# Substitutions in an antibody Fv against a DUF2849 protein

Target, a DUF2849 domain-containing protein from Alphaproteobacteria: MAEPRSAKAGTVRAMTANRLRDGVVVYLATDGRWTEELEEARIAESDEEAKALEEQAKEAIEAREVVGAYTIAVEIEDGVPGAISVRERIRAAHRTTLTKDWYDVPL

Starting Fv: VH: QVQLQESGPGLVKPSQTLSLTCSFSGFSLTNPIMILGWIRQPSGKGLEWLAYIYNRDVKLYNPSLKSRLTISKDTSKNQVSLKITSVTAADTAVYFCARDFGKYFDYWGQGTLVTVSS VL: DIQMTQSTSSLSASVGDRVTITCRASQRIYYNLAWYQQKPGKAVKLLIYYTDYLQSGVPSRFSGSGSGTDYTLTISSLQQEDFATYFCQQEEGDSATFGQGTKLEIK

Backbone model:
């Protein structure tokens, strides 16, 4: 089975951001929390699901939990989302905790 | 405060190499979430992205120009450099460096005009 | 590669007017759209990110909206200092692309 029509590049999405408290790269998980592991990210496979991710990210930004939120294209390999772009591969491999002064707006 | 400032030669003759430097403060490129990019604007025209440099010296270039571009960094001096080889009049533009965070350029330098002329 | 089109290159308006500037992407960009203001002799300024989030320090008369491929910037009551050129920008993959710009001029 070749990938279905819905599997073309850019159609499977996850939501990423930076946690405002410490700058750590995070992903919106299926349980609604923000996880540091892309492997746990909630996957959107339709426009409706992508809209739900975007609305949850908006709420988290307004609650000052995260900043810099945006959706990313992911590829699914063995049931696990993986980053496609260079920017997102670097972010997903990020292991350094930043100081609270990492963002230019005081907390 | 995040600040960026470009410096360049002002005037460059055709076929020469154009060298630009961005000096920045208020953030570090050792941080994997901060990316520095170069953008240019020919007079009366739109903005054209040229290159990104990421932490760990990963570099991306605009495909239409990649054979002529070299981006590099000096982390100890908080500087990023861009070279453009074999310049022509088409490379006359204001050159900006800017920080990319969250896929948006949230801080820009003032720009530096480079004119390619005999 | 994703093309960004601002079909209006120049727009005349008066102080107090409501102004709308549009931007169209050649394919879906999933709200990953920013707006910038450029004035001669000044650094380019980020106004709006993630379609409708206002950058810190930007007056509330600026707002953004859109979805899919069509996005707008609105200035609800134009002020003297708002006469400038406005650009949209996307970065779905690893390359940023900008609209051609819309110059807002005094009528």

Binder residues are marked HC (heavy chain) or LC (light chain), and unmarked residues belong to the target. Numbering is sequential along each chain.

The site mixes charged and nonpolar surfaces. At the start, R87 forms salt bridges with HC D100 and LC E91, R13 with LC E92, and D47 with LC R28. The heavy chain covers V67, V86 and I90, while LC Y50 lies against E54 and Y70.

All structures and outcomes here are computed predictions, untested by experiment. Each mutant is built on and compared with the reference, the best design so far.

## HC Y to D at position 54, F to N at 101, K to L at 103; LC Y to D at 30

True or false: these substitutions would boost affinity.

Prediction: False; affinity falls sharply.

In the reference, HC Y54, HC F101 and LC Y30 rest against I90, W102 and R13 respectively, and HC K103 meets Y70. Replacing three rings with small polar groups may cost packing, but the mutant has no reliable pose to confirm this. The starting design remains the reference.

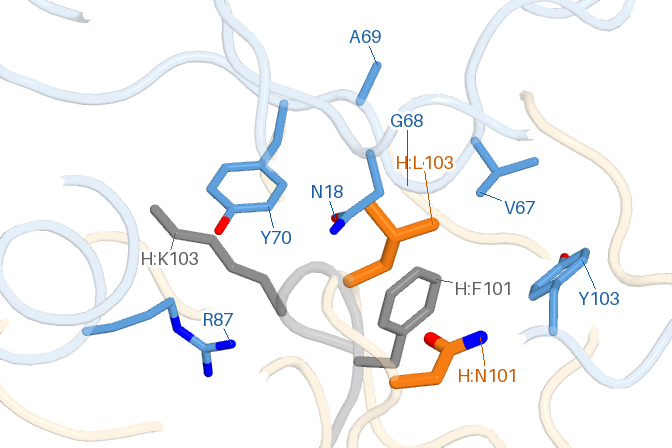
HC F to N at 101 and K to L at 103, overlaid on the reference pose near V67, Y70 and R87, with old side chains gray, new ones orange and target residues blue. Each close-up shows one of several predicted models, with close polar atoms joined by dashes; only those that persist from model to model count as bonds in the text.

## HC I to A at position 33, Y to F at 54, K to A at 103; LC Y to K at 31

Does this set improve binding, or is it a liability?

Prediction: It improves binding greatly.

LC K31 keeps the tyrosine's contact with E54 and adds a salt bridge. HC A103 still meets Y70 but removes a positive charge beside R87, plausibly easing repulsion. HC A33 touches G23 instead of N18 and W102, and HC F54 keeps I90 but leaves R87. The pose shifts, and LC Y50 gains hydrogen bonds to E54 and T71. No substitution can be credited alone; all four carry forward as the new reference.

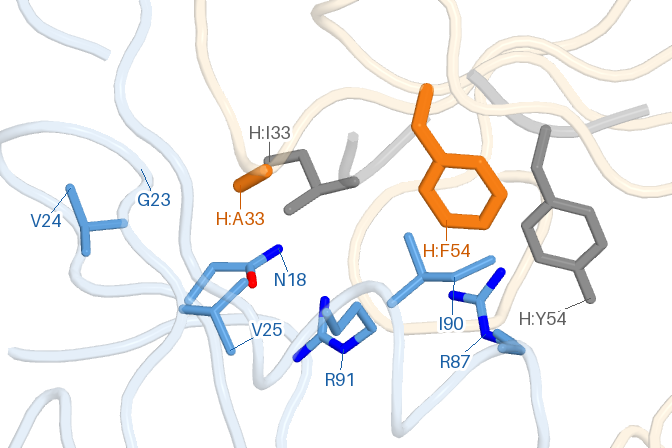
HC I to A at 33 and Y to F at 54, near N18, G23 and I90.

## HC F to G at position 54, L to I at 60; LC Y to V at 30, Y to F at 49

Is this combination expected to enhance or reduce affinity?

Prediction: It is expected to reduce it severely.

The original side chains contact I90 (HC F54), V86 and R87 (HC L60), R13 (LC Y30) and G68 (LC Y49). The mutant cannot be placed with confidence, so the cause stays open. The reference stands.

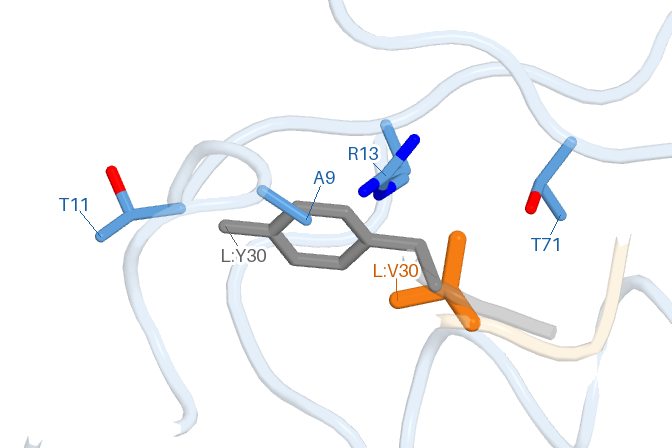
LC Y to V at 30, near T11 and R13.

## HC P to V at position 32, I to Q at 35; LC Y to Q at 53, D to F at 94

Imagine the reference with only these changes. How would its affinity compare?

Prediction: Much lower affinity.

In a shifted pose, HC V32 reaches T96 and L98, and HC Q35 hydrogen-bonds to R87. However, LC Q53 gives up the tyrosine's packing against K58, I61 and A69, and LC F94 loses a hydrogen bond to the V86 backbone. These losses may outweigh the gains. Nothing is kept.

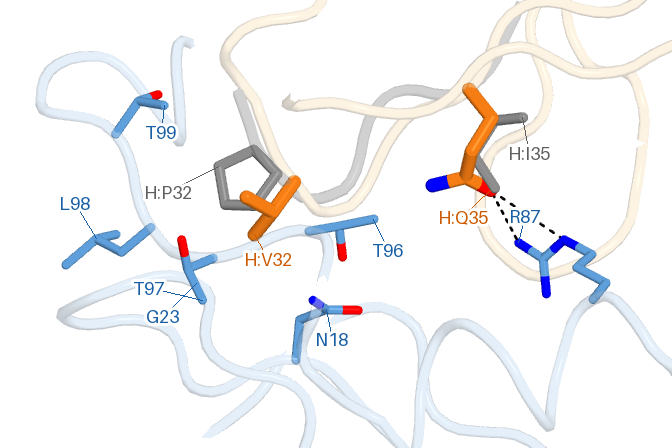
HC P to V at 32 and I to Q at 35, near R87, T96 and L98, with the reference overlaid on the mutant's pose.

## HC F to I at position 54; LC Y to H at 50, E to D at 91, E to W at 92

Can you tell whether binding gets worse or better?

Prediction: Far worse, most likely.

No dependable pose emerges. Tryptophan cannot reproduce the LC E92 salt bridge to R13, and the other changes may disturb contacts with I90, E54, T71 and R87. The reference is unchanged.

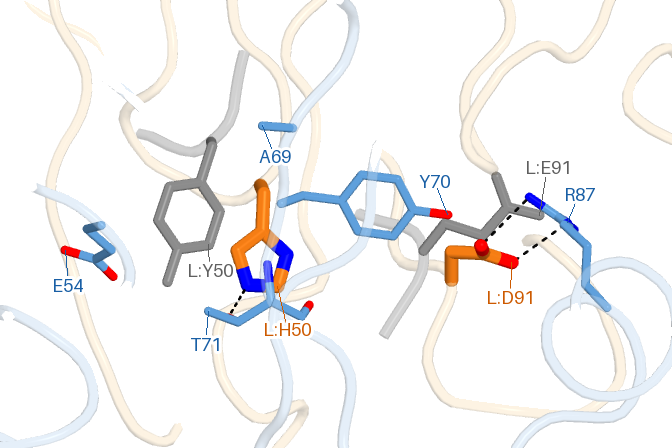
LC Y to H at 50 and E to D at 91, near E54, T71 and R87.

## HC F to S at position 101; LC Y to P at 50

What consequence does this pair have for binding?

Prediction: Binding becomes weaker.

HC F101 lies against N18, G23 and V67, whereas serine only grazes V67. LC P50 loses the tyrosine's hydrogen bonds to E54 and T71 and its packing against Y70. Both replacements seem too small to fill the space, and neither is kept.

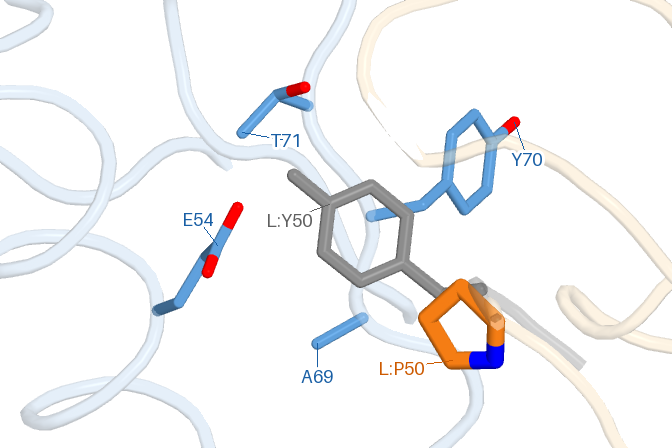
LC Y to P at 50, near E54, Y70 and T71.

## HC A to Q at position 103; LC E to M at 92

True or false: this pair would raise affinity.

Prediction: False; affinity drops steeply.

HC Q103 still meets Y70, but uncharged LC M92 forfeits the R13 salt bridge, a plausible contributor. The pose also shifts, separating LC Y53 from I61. The reference stays.

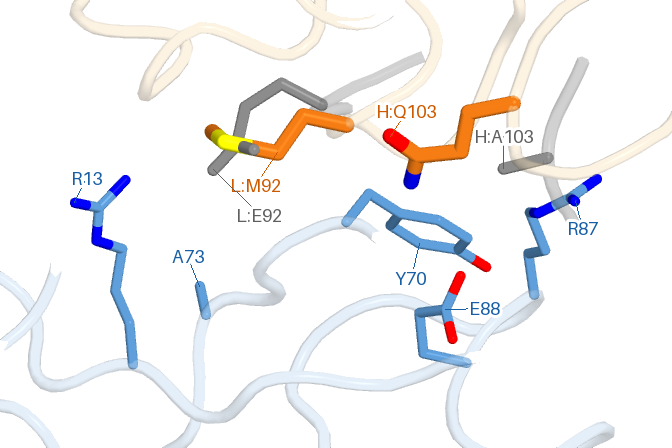
LC E to M at 92 and HC A to Q at 103, near R13 and Y70.

## HC P to I at position 32, A to F at 103

Do these larger side chains improve binding, or are they a liability?

Prediction: Neither; they are roughly neutral.

HC I32 contacts I90 and H94, where proline only brushed R95. HC F103 meets Y70 as alanine did, while LC E91 loses its packing against R87. The extra bulk appears tolerated but is not carried forward.

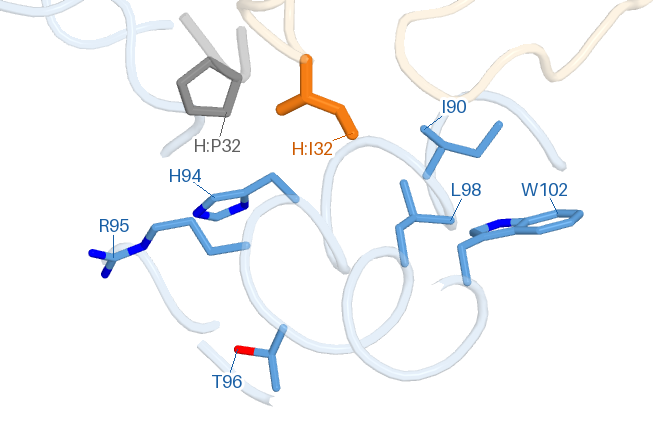
HC P to I at 32, near I90, H94 and R95.

## HC T to W at position 30, F to L at 54, V to L at 58; LC N to Q at 32

Should we expect this set to enhance or reduce affinity?

Prediction: Expect a large reduction.

HC W30 gains contact with W102, and both leucines maintain contact with I90. The longer LC Q32, however, loses asparagine's hydrogen bond to the T71 backbone, and the pose shifts. Either effect could contribute. The mutant is dropped.

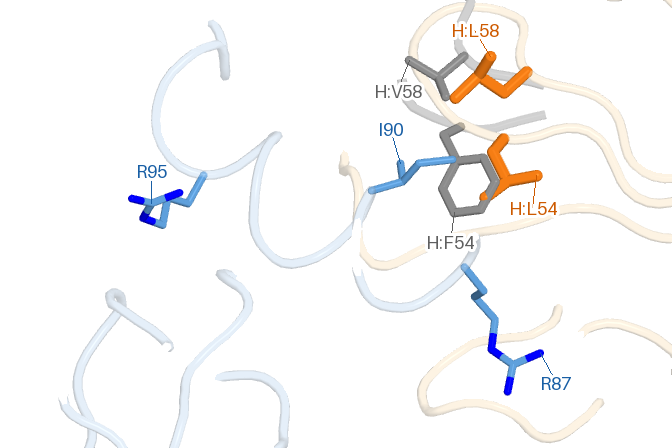
HC V to L at 58 and F to L at 54, near R87 and I90.

## HC P to M at position 32, G to V at 102

Picture a binder differing only by this pair. How would its affinity compare?

Prediction: Lower than the reference.

Two marginal contacts become firmer: HC M32 meets H94, and HC V102 meets N18, G68 and Y70. These gains do not explain the decline, though the loop may need glycine's flexibility. Neither change is kept.

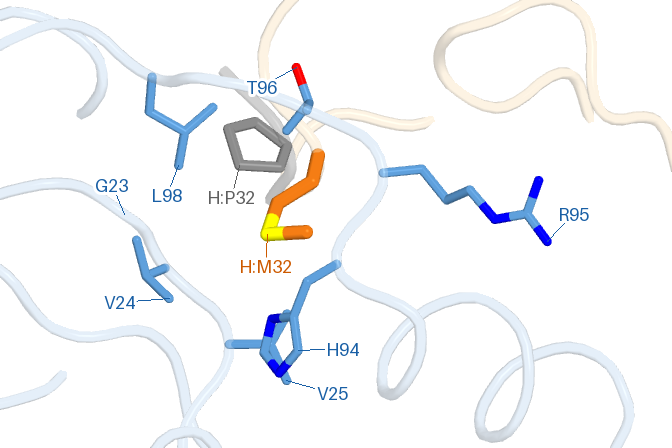
HC P to M at 32, near H94 and R95.

## HC M to Y at position 34, V to Y at 58; LC N to W at 32, Y to F at 50

Would you say binding gets worse or better here?

Prediction: Much worse, most likely.

The pose is too uncertain to read. LC F50 lacks the hydroxyl that lets tyrosine hydrogen-bond, and bulky LC W32 and HC Y58 might crowd T71 and I90. The reference holds.

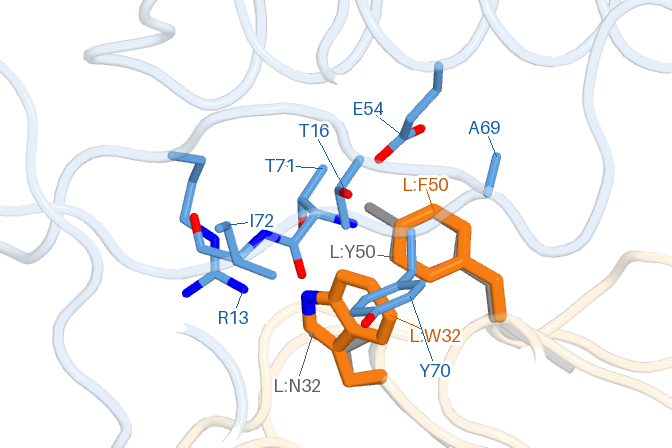
LC Y to F at 50 and N to W at 32, overlaid on the reference pose near E54, Y70 and T71.

## HC F to D at position 54, N to Q at 55

What do these substitutions do to binding?

Prediction: Little; binding is about unchanged.

HC D54 retains only a glancing contact with I90, and HC Q55 loses a faint one with R95. In the shifted pose, HC Y52 and the HC G102 backbone engage R87, perhaps compensating. The reference is retained.

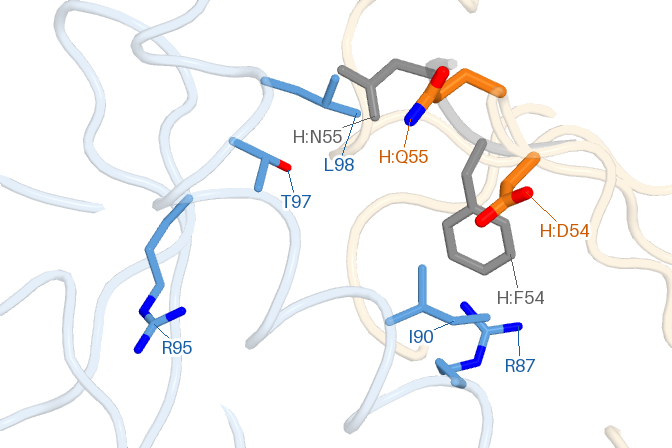
HC F to D at 54 and N to Q at 55, near R87, I90 and R95.

## HC D to E at position 100; LC K to F at 31

True or false: these changes would increase affinity.

Prediction: False; affinity goes down.

HC E100 preserves the R87 salt bridge, but LC F31 cannot pair with E54 and hardly reaches it. That loss may matter, as may a shift that takes LC Y53 off I61. Neither substitution is adopted.

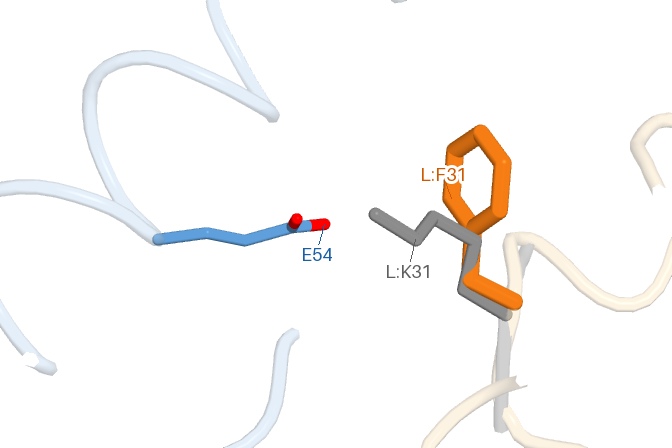
LC K to F at 31, with E54.

## LC K to F at position 31, Y to R at 49

Is this pair an improvement or a liability?

Prediction: It is a serious liability.

The binder adopts a different pose. LC F31 leaves E54 for K8 and A9, and LC R49 loses the tyrosine's G68 contact without finding a stable partner. The original pair may help orient the light chain, and it stays.

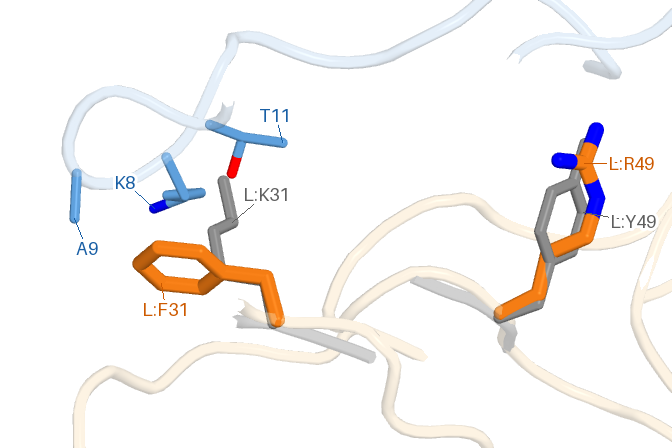
LC K to F at 31 and Y to R at 49, with K8, A9 and T11, and the reference overlaid on the mutant's pose.

## HC I to E at position 35, L to V at 36

Is this pair expected to be affinity-enhancing or affinity-reducing?

Prediction: Expected to be enhancing.

HC I35 only skims R87, whereas glutamate forms a salt bridge with it. HC position 36 makes no lasting target contact before or after. The pose shifts, bringing HC M34 and HC F101 against W102. The added charge pair is a likely contributor, though it is not tested alone. Both substitutions carry forward.

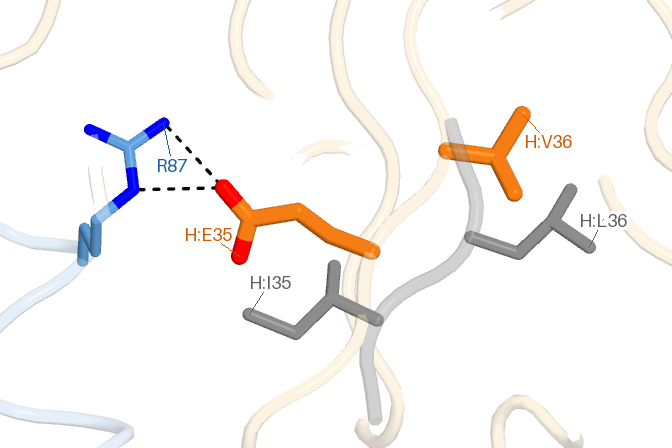
HC I to E at 35 and L to V at 36, with R87.

## What this target wants from a binder

The best design combines HC A33, HC E35, HC V36, HC F54, HC A103 and LC K31, and is predicted to bind far better than the start.

Final Fv: VH: QVQLQESGPGLVKPSQTLSLTCSFSGFSLTNPAMEVGWIRQPSGKGLEWLAYIFNRDVKLYNPSLKSRLTISKDTSKNQVSLKITSVTAADTAVYFCARDFGAYFDYWGQGTLVTVSS VL: DIQMTQSTSSLSASVGDRVTITCRASQRIYKNLAWYQQKPGKAVKLLIYYTDYLQSGVPSRFSGSGSGTDYTLTISSLQQEDFATYFCQQEEGDSATFGQGTKLEIK

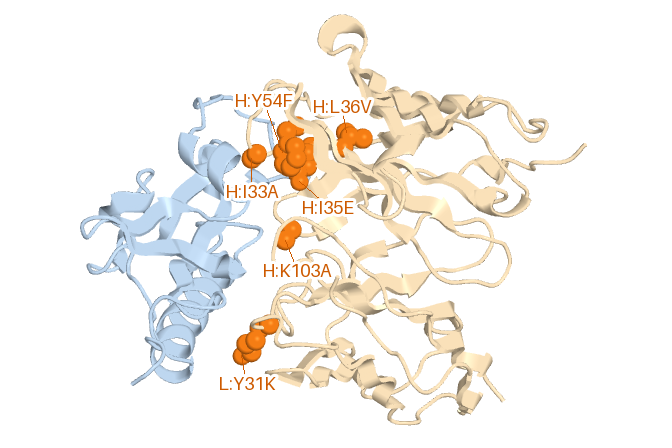
The final complex, with the target pale blue, the binder pale orange and side chains that differ from the start as orange spheres.

The predictions favor complementary charges: acids at HC 35, HC 100 and LC 91 around R87, an acid at LC 92 for R13, and lysine at LC 31 for E54. They also favor aromatic packing from HC F101, LC Y50 and LC Y53, supported by hydrogen bonds from LC Y50, LC N32 and LC D94.

There seems to be some latitude at HC 54 (phenylalanine or aspartate) and HC 103 (alanine or phenylalanine). The predictions discourage breaking the salt bridges, shrinking those three central aromatics and, more tentatively, placing lysine beside R87 or enlarging HC G102. Because every mutant combines substitutions, each single-position preference remains an inference.